# An antibody Fv against a Pseudonocardiaceae SH3 domain-containing protein

The target was an SH3 domain-containing protein from Pseudonocardiaceae.

Target sequence: MESSRIFAALGTVAAVLTWVNPPVAVAEPAGKEVPAAAACRQHAHSAKDPFNNGYPSKGSVPVRSAGPYADCRIDGYIDDSTRLHYHCYTTNDHGNTWTWVRVVGENIAGWVWDNNLKGNGSAVRC

Starting Fv, numbered sequentially along each chain: VH: QVQLLESGAELARPGASVKLSCKASGYTGTKLVLQWVRQRPGQGLEWIGAINLKTGKTRYSQKFKGKATLTADTSSSTASMQLSSLASEDSAVYYCARLENDDDYWGQGTSVTVSS VL: DIQMTQSPSSLSASLGGKVTITCKANQDVENDVAWYQHKPGKGPRLLIYYTSDLLSGISSRFSGSGSGRDYSFSISNLEPEDAATYYCLQDEYAPYTFGGGTKLEIK

The predicted pose of the binder on its target:
């Protein structure tokens, strides 16, 4: 499968000889277009989802406890083997849905972009 | 603004079944979970179960397994609860609810009376 | 199913006073305890979620605290409109369970 497709991706890899290839963090929606009044800020996150068991859908998913925005600080990373309890989802000012998750058995909790969660996160709005 | 419109009062005989409905109007999202709670006369609130209207997935309190059956019609945003083998202890007000932090929405309640 | 033991089942209190209601879970519910007010002829009303977080628009006269298995709910500076039945709810583990309720009368 080392087809021309791989070399096309690696063709820009003349840049592979560069520092541009860190371990790939998963994508999140861009947050830099957040209006000034809607910068990183907390949303309500009570546990209301009776279908709360979940998992990340990817291998390195940021968790952000300060708010449901990609500009909020990352408090930790979780992977697709990390069992979660979903609380509820919120829609941020960009129209993107994020779920508050709690890592089962650990003191890690925060917002995760729904596209990085199996089942697209919680179905219960905060 | 979301509203939960519950079906009307039911009078039934022991052994019968009734089907209650709850329509979520004014809802425009793709995610909706409805929960059911009852209150018997002079008693406290009891959580019955929940249904995800998009997937049809259900969860029930152990007490209500075999008593209540939750179904959903996603196209009309309507959840239904069938109560089977009715007995006098099933006489109660049955609420549907959409529980959210900012916008806790409860239906008005549907009275079910089981009398011989 | 998780049991929530709510105490007391009823109480009376004077205007301007303070009451405290407790709920004890039979296992750790990780602070996922909500408190509801229920008046006849109306649907239940959420006041507090996640032990102590006050719902927007709810008076700060209502408060909650606790952890693990032991949770408390208080109403200070009682008003006539506080007459109602109050319920705790654990919502960490489905199936969710209510406490038995506390009927509050204002004298």
């Amino acid at each position: 499968m080392e087809s021309s497709r791989i070399f096309a991706a690696l063709g820009t890899v003349a840049a592979v000889l560069t520092w541009v290839n860190p371990p790939v963090a998963v994508a999140e929606p861009a947050g830099k277009e957040v209006p000034a009044a809607a910068a990183c800020r907390q949303h309500a996150h009570s546990a209301k989802d009776p279908f709360n068991n979940g998992y990340p859908s990817k291998g390195s998913v940021p968790v952000r406890s300060a708010g449901p925005y990609a500009d909020c600080r990352i408090d930790g990373y979780i992977d697709d083997s990390t069992r979660l309890h979903y609380h509820c989802y919120t829609t941020n000012d960009h129209g993107n849905t994020w779920t508050w998750v709690r890592v089962v058995g650990e003191n890690i909790a925060g917002w995760v972009w729904d596209n990085n969660l199996k089942g697209n996160g919680s179905a219960v709005r905060c | 603004q979301v509203q939960l419109l519950e079906s009307g009062a039911e009078l039934a005989r022991p052994g019968a079944s009734v089907k209650l409905s709850c329509k979520a109007s004014g809802y425009t999202g793709t995610k909706l979970v409805l929960q059911w709670v009852r209150q018997r006369p002079g008693q406290g609130l009891e959580w019955i179960g929940a249904i995800n209207l998009k997937t049809g997935k259900t969860r029930y309190s152990q007490k209500f397994k075999g008593k209540a059956t939750l179904t959903a019609d996603t196209s009309s945003s309507t959840a239904s609860m069938q109560l089977s083998s009715l007995a006098s202890e099933d006489s109660a007000v049955y609420y549907c609810a959409r529980l959210e932090n900012d916008d806790d929405y409860w239906g008005q309640g549907t009275s079910v009376t089981v009398s011989s | 199913d998780i049991q929530m033991t709510q105490s007391p089942s009823s109480l009376s209190a004077s205007l301007g006073g303070k009451v405290t209601i407790t709920c004890k879970a039979n296992q750790d519910v990780e602070n996922d305890v909500a408190w509801y007010q229920h008046k006849p002829g109306k649907g239940p009303r959420l006041l507090i979620y996640y032990t102590s977080d006050l719902l927007s628009g709810i008076s700060s006269r209502f408060s909650g605290s606790g952890s693990g298995r032991d949770y408390s709910f208080s109403i200070s500076n009682l008003e006539p409109e506080d007459a109602a039945t109050y319920y705790c709810l654990q919502d960490e583990y489905a199936p969710y369970t209510f406490g038995g309720g506390t009927k509050l009368e204002i004298k």

All structures and binding effects described here were computed, not measured.

## The P50–F51 patch and CDR-H2

Trial 1 combined H:R98G with L:Y96D (H: and L: mark the antibody's chains; unprefixed residues are the target's), and predicted binding was weaker than for the starting design, the first incumbent. In CDR-L3, L:Y96 had packed against P50 and hydrogen-bonded to the D49 backbone, while H:R98 in CDR-H3 had no consistent contact. The variant could not be placed reliably on the target. Aspartate seemed a poor partner for a proline ring, but either mutation could have been responsible.

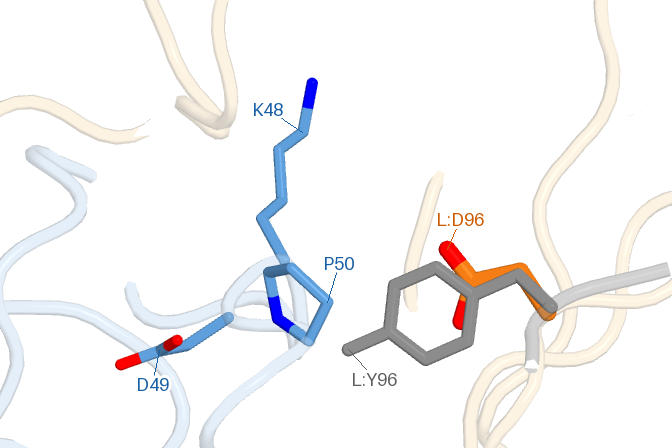
L:Y96D near K48, D49 and P50, with the variant laid onto the earlier pose (old side chain gray, new orange, target blue). Here and below, any dashes link polar atoms that lie close in one sampled model; some don't hold up in repeat predictions, and the text doesn't count them.

Trial 2, H:V33L, was expected to fall short of the incumbent. The CDR-H1 valine had nestled among P50, F51, A123 and V124, and with leucine no convincing binding mode emerged. The longer side chain may simply not have fitted.

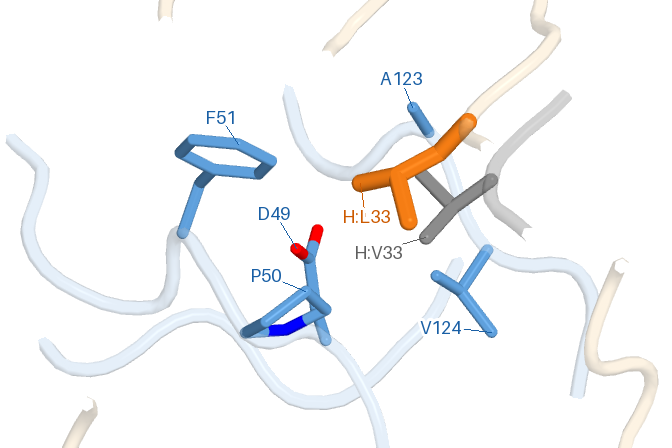
H:V33L with D49, P50, F51, A123 and V124.

Trial 3, H:K54R, was predicted to bind better and became the incumbent. This CDR-H2 lysine had made no lasting contact, whereas arginine hydrogen-bonded to the G119 backbone. Its longer reach and extra donors plausibly helped, though the bond did not persist in every later model.

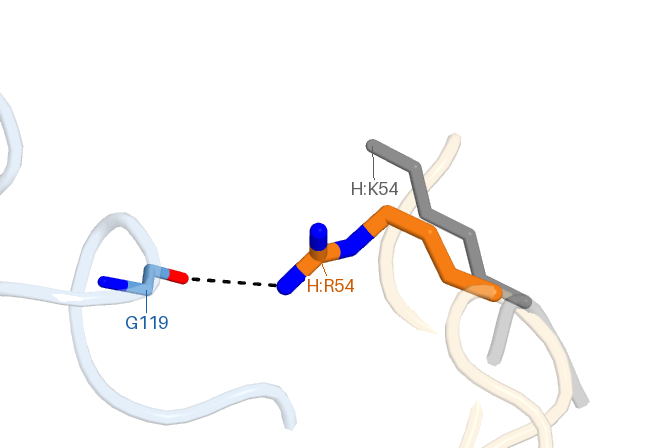
H:K54R beside G119.

In trial 4, H:K57Q and L:Y96F together enhanced predicted binding, and both were kept. Glutamine at H:57 rested on F51 as lysine had. Phenylalanine at L:96 gave up the hydrogen bond to D49 but packed against both K48 and P50, and framework H:W47 picked up a P50 contact. The tyrosine hydroxyl therefore looked dispensable, although neither mutation could be credited alone.

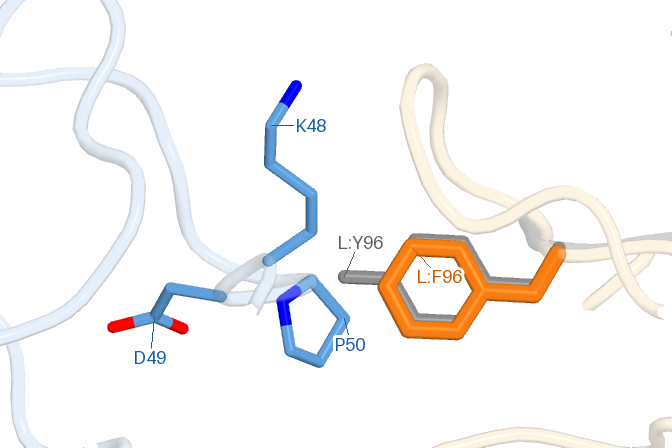
L:Y96F with K48, D49 and P50.

## The light chain at R102 and K48

Trial 5 tested L:E30Y, which was predicted to bind as strongly as the incumbent and was not adopted. In CDR-L1, a salt bridge to R102 gave way to tyrosine packing on the same arginine, while H:N52 lost touch with F51. The charge pair apparently offered no clear advantage over packing.

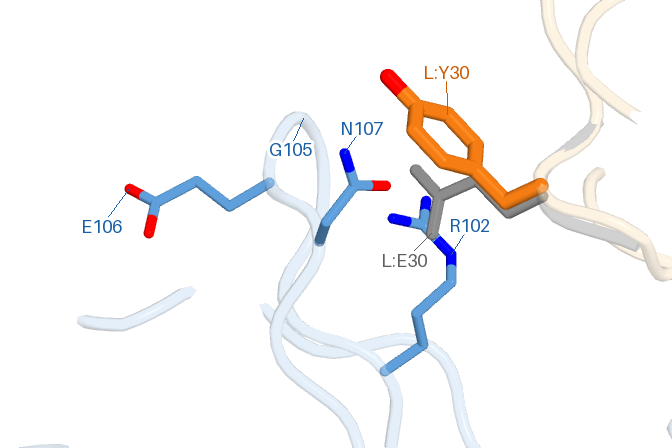
L:E30Y near R102, G105, E106 and N107, with the old binder laid onto the new pose.

With L:D32N, trial 6 was expected to equal the incumbent, which stayed. The CDR-L1 aspartate had packed and paired with K48; asparagine instead lay against A47 and hydrogen-bonded to its backbone. H:N101 lost a hydrogen bond to S46 but gained packing on K48, and L:D91 took over the K48 salt bridge, perhaps compensating for the missing charge.

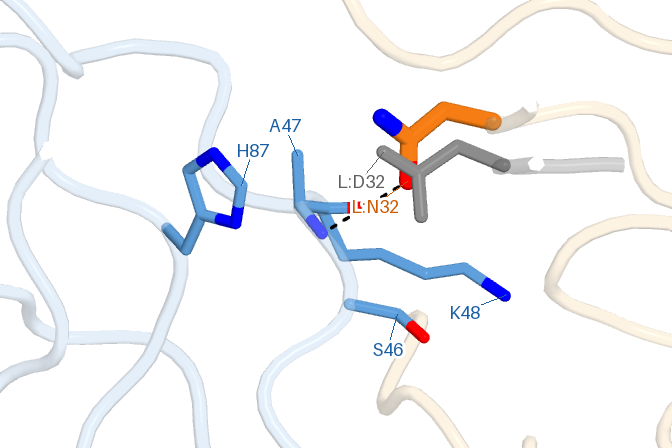
L:D32N with S46, A47, K48 and H87.

Trial 7, L:D91P, also came out level in the prediction and was set aside. Proline in CDR-L3 packed on K48 just as aspartate had, suggesting that the carboxylate was not essential. Elsewhere, H:Q35 gained contact with P50 and L:E30 lost its bridge to R102.

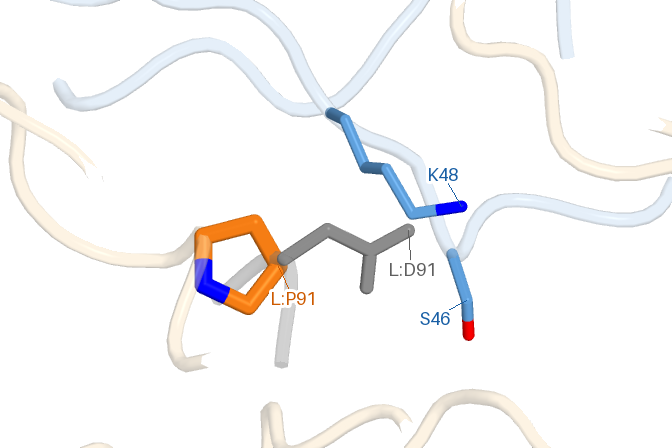
L:D91P beside S46 and K48.

## The heavy chain at the target's C-terminal segment

Trial 8, H:D102E, strengthened predicted binding and was carried forward. The CDR-H3 aspartate had only grazed C126, and glutamate had no consistent contact, so the side chain itself explained little. The benefit may have been indirect, since H:E100 gained a salt bridge to R125 and H:Q35 packed on P50.

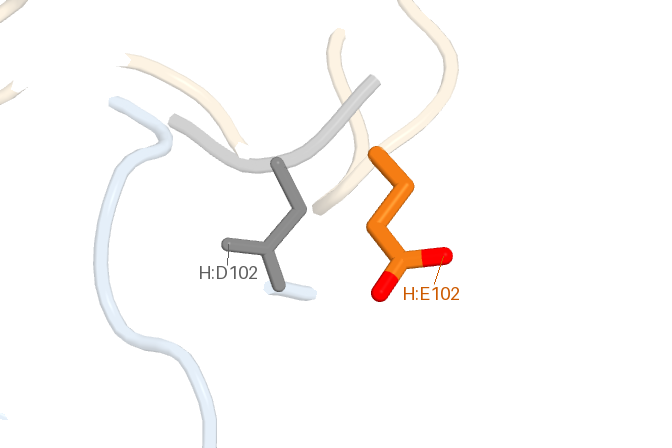
H:D102E, with the old binder laid onto the new pose and no target residue close enough to draw.

Trial 9, H:K31Q, was predicted to bind more weakly than the incumbent. This CDR-H1 lysine had packed on Y89 and A123, formed a salt bridge with D114, and hydrogen-bonded to the backbones of N120 and S122. Glutamine kept only the A123 contact. H:N52 also left F51, while H:N101 gained packing on K48. A shorter, neutral side chain probably could not replace an ammonium group held by several acceptors.

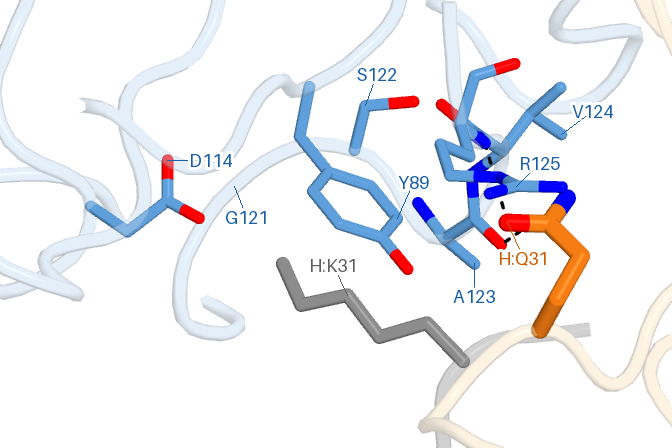
H:K31Q with Y89, D114, G121, S122, A123, V124 and R125.

With H:N101T, trial 10 was expected to surpass the incumbent, and replaced it. Asparagine in CDR-H3 had packed on A44 and C126 and shared a main-chain hydrogen bond with C126. Threonine kept the packing, added H45, and hydrogen-bonded to both the backbone and side chain of S46. Its compact pairing of hydroxyl and methyl seemed well suited to this loop. H:Q35 and H:R59 also gained hydrogen bonds to the K48 and P50 backbones, respectively, and H:E102 settled against A44.

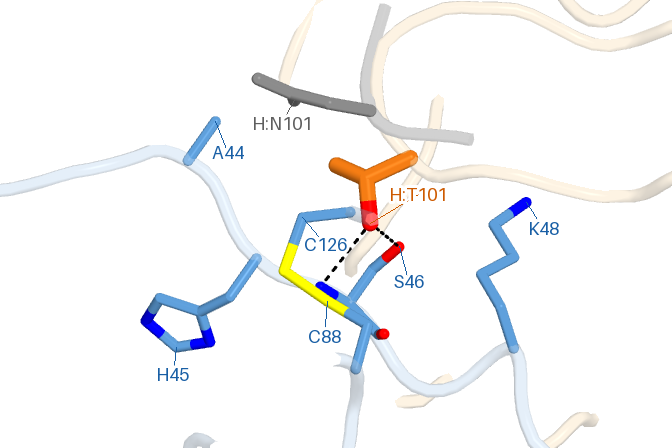
H:N101T with A44, H45, S46, K48, C88 and C126.

## The light chain at R102 and H85

Trial 11, L:E30K, ranked level with the incumbent in predicted binding and was not kept. By then the glutamate merely packed on R102. Lysine did likewise and added a hydrogen bond through its own backbone. That a charge reversal beside an arginine was tolerated suggested little dependence on charge here.

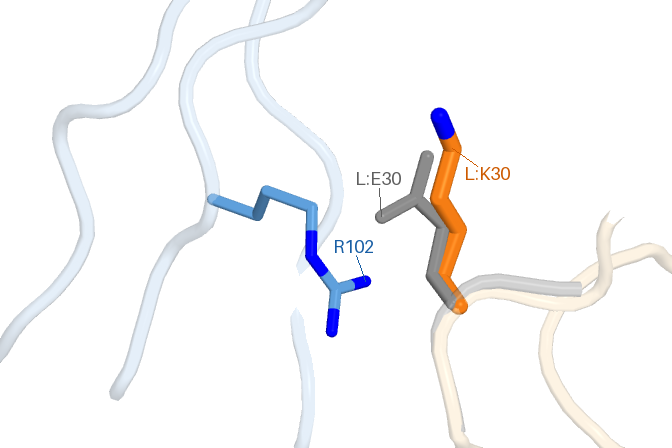
L:E30K beside R102.

In trial 12, L:Y93D enhanced predicted binding and joined the incumbent. The CDR-L3 tyrosine had lain on target H85, whereas aspartate only brushed target N52. However, the backbone of neighbouring L:E92 gained a hydrogen bond to H85, and H:T101 gained packing on S46. Removing the ring may have let the loop sit more favorably.

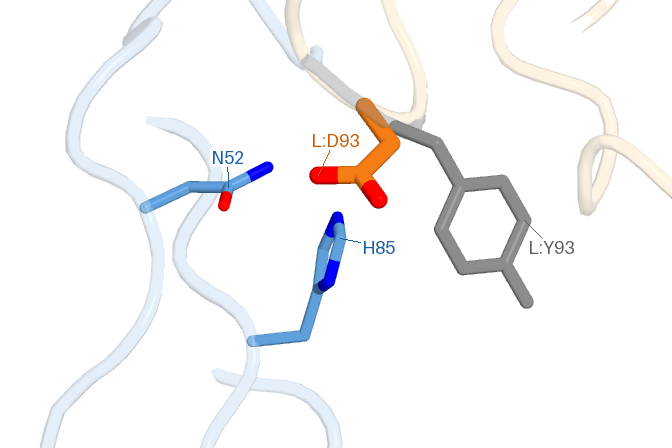
L:Y93D with target N52 and H85.

Trial 13 applied L:E30K to this new incumbent, and the two were predicted to bind about equally. Both glutamate and lysine simply packed against R102, consistent with a permissive position. Glutamate stayed.

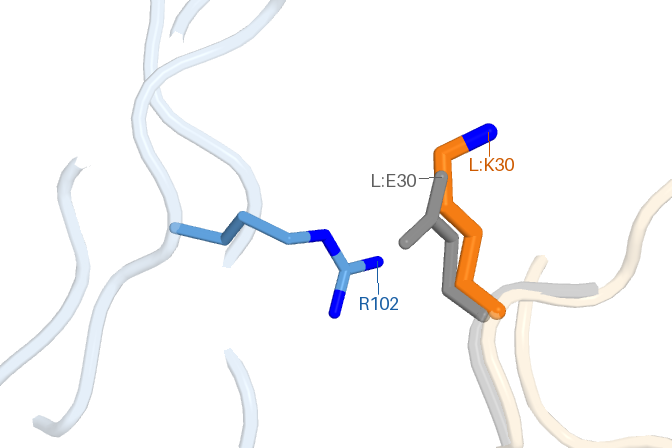
L:E30K beside R102.

## CDR-H1, the light framework and CDR-H2

Given H:L32N, the trial 14 variant was expected to match the incumbent and was not adopted. Leucine and asparagine both only skimmed A123, probably too little contact for polarity to matter. L:E92 lost its packing on H85 without evident cost.

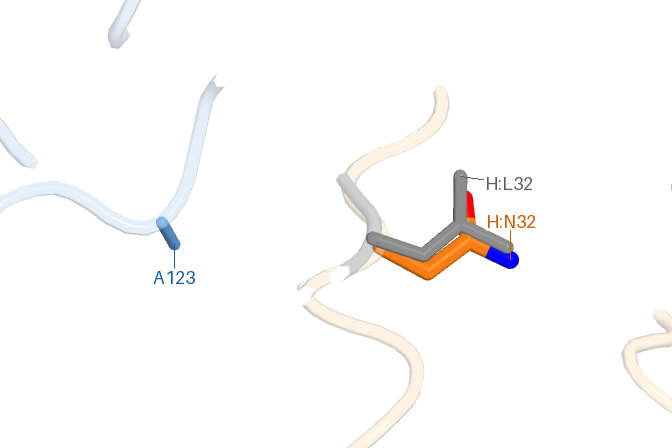
H:L32N near A123.

Trial 15, L:Y49W, fell far below the incumbent in predicted binding. The framework tyrosine had packed on S46; tryptophan lay against A44 instead. H:T101 and H:E102 both lost main-chain hydrogen bonds to C126, and H:Q35 lost its bond to the K48 backbone. The variant gained an L:E30–R102 salt bridge and hydrogen bonds from H:R54 and L:D32 to the G119 and A47 backbones, but these did not make up the difference. The bulkier indole may have pushed CDR-H3 out of register.

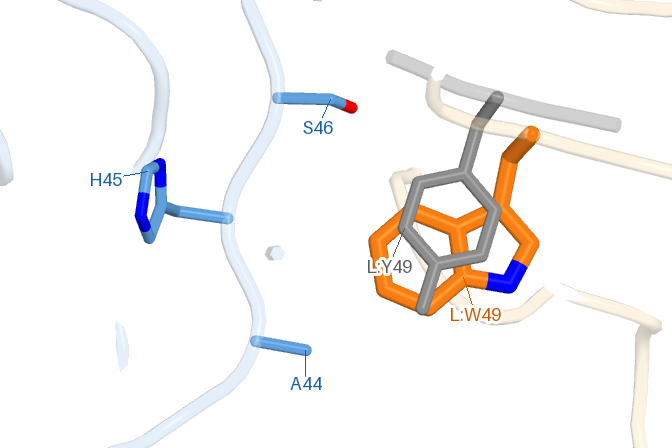
L:Y49W with A44, H45 and S46.

With H:G56R in trial 16, predicted binding was maintained and the incumbent stood. Neither residue at this CDR-H2 position engaged the target consistently, so the added charge presumably found no partner.

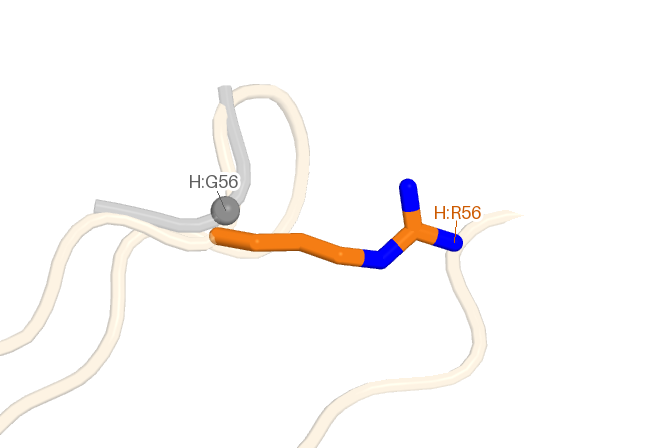
H:G56R, with no target residue close enough to draw.

## What the target wanted

The best design was the trial 12 variant, carrying H:K54R, H:K57Q, H:N101T, H:D102E, L:Y93D and L:Y96F. It was predicted to bind far better than the starting Fv, with a confidently modelled interface.

Final sequence: VH: QVQLLESGAELARPGASVKLSCKASGYTGTKLVLQWVRQRPGQGLEWIGAINLRTGQTRYSQKFKGKATLTADTSSSTASMQLSSLASEDSAVYYCARLETEDDYWGQGTSVTVSS VL: DIQMTQSPSSLSASLGGKVTITCKANQDVENDVAWYQHKPGKGPRLLIYYTSDLLSGISSRFSGSGSGRDYSFSISNLEPEDAATYYCLQDEDAPFTFGGGTKLEIK

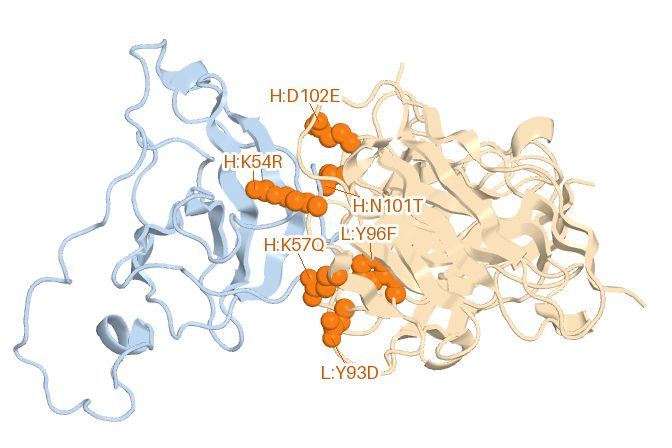
The final complex, with the target pale blue, the binder pale orange and side chains differing from the start as orange spheres.

The predictions favored a snug, largely nonpolar cradle for P50 and F51, built from a compact valine at H:33, H:A50, and the rings of H:W47 and L:F96. They favored lysine at H:31, reaching D114 and nearby backbone carbonyls, and threonine at H:101 against the A44–S46 loop, with the CDR-H3 main chain bonded to C126.

Acidic residues met the target's basic ones in the final model: H:E100 paired with R125, H:D104 with K48, and L:D32 and L:E92 with R102. Of these, only L:D32 was mutated, and it tolerated asparagine in an earlier design. Arginine at H:54, glutamate at H:102 and aspartate at L:93 were preferred, though their side chains made little direct contact in the final model. L:30, L:91, H:32 and H:56 accepted the substitutions tried without predicted gain.

The predictions argued against extra bulk at H:33 and especially L:49, against neutralizing H:K31, and against combining H:R98G with L:Y96D.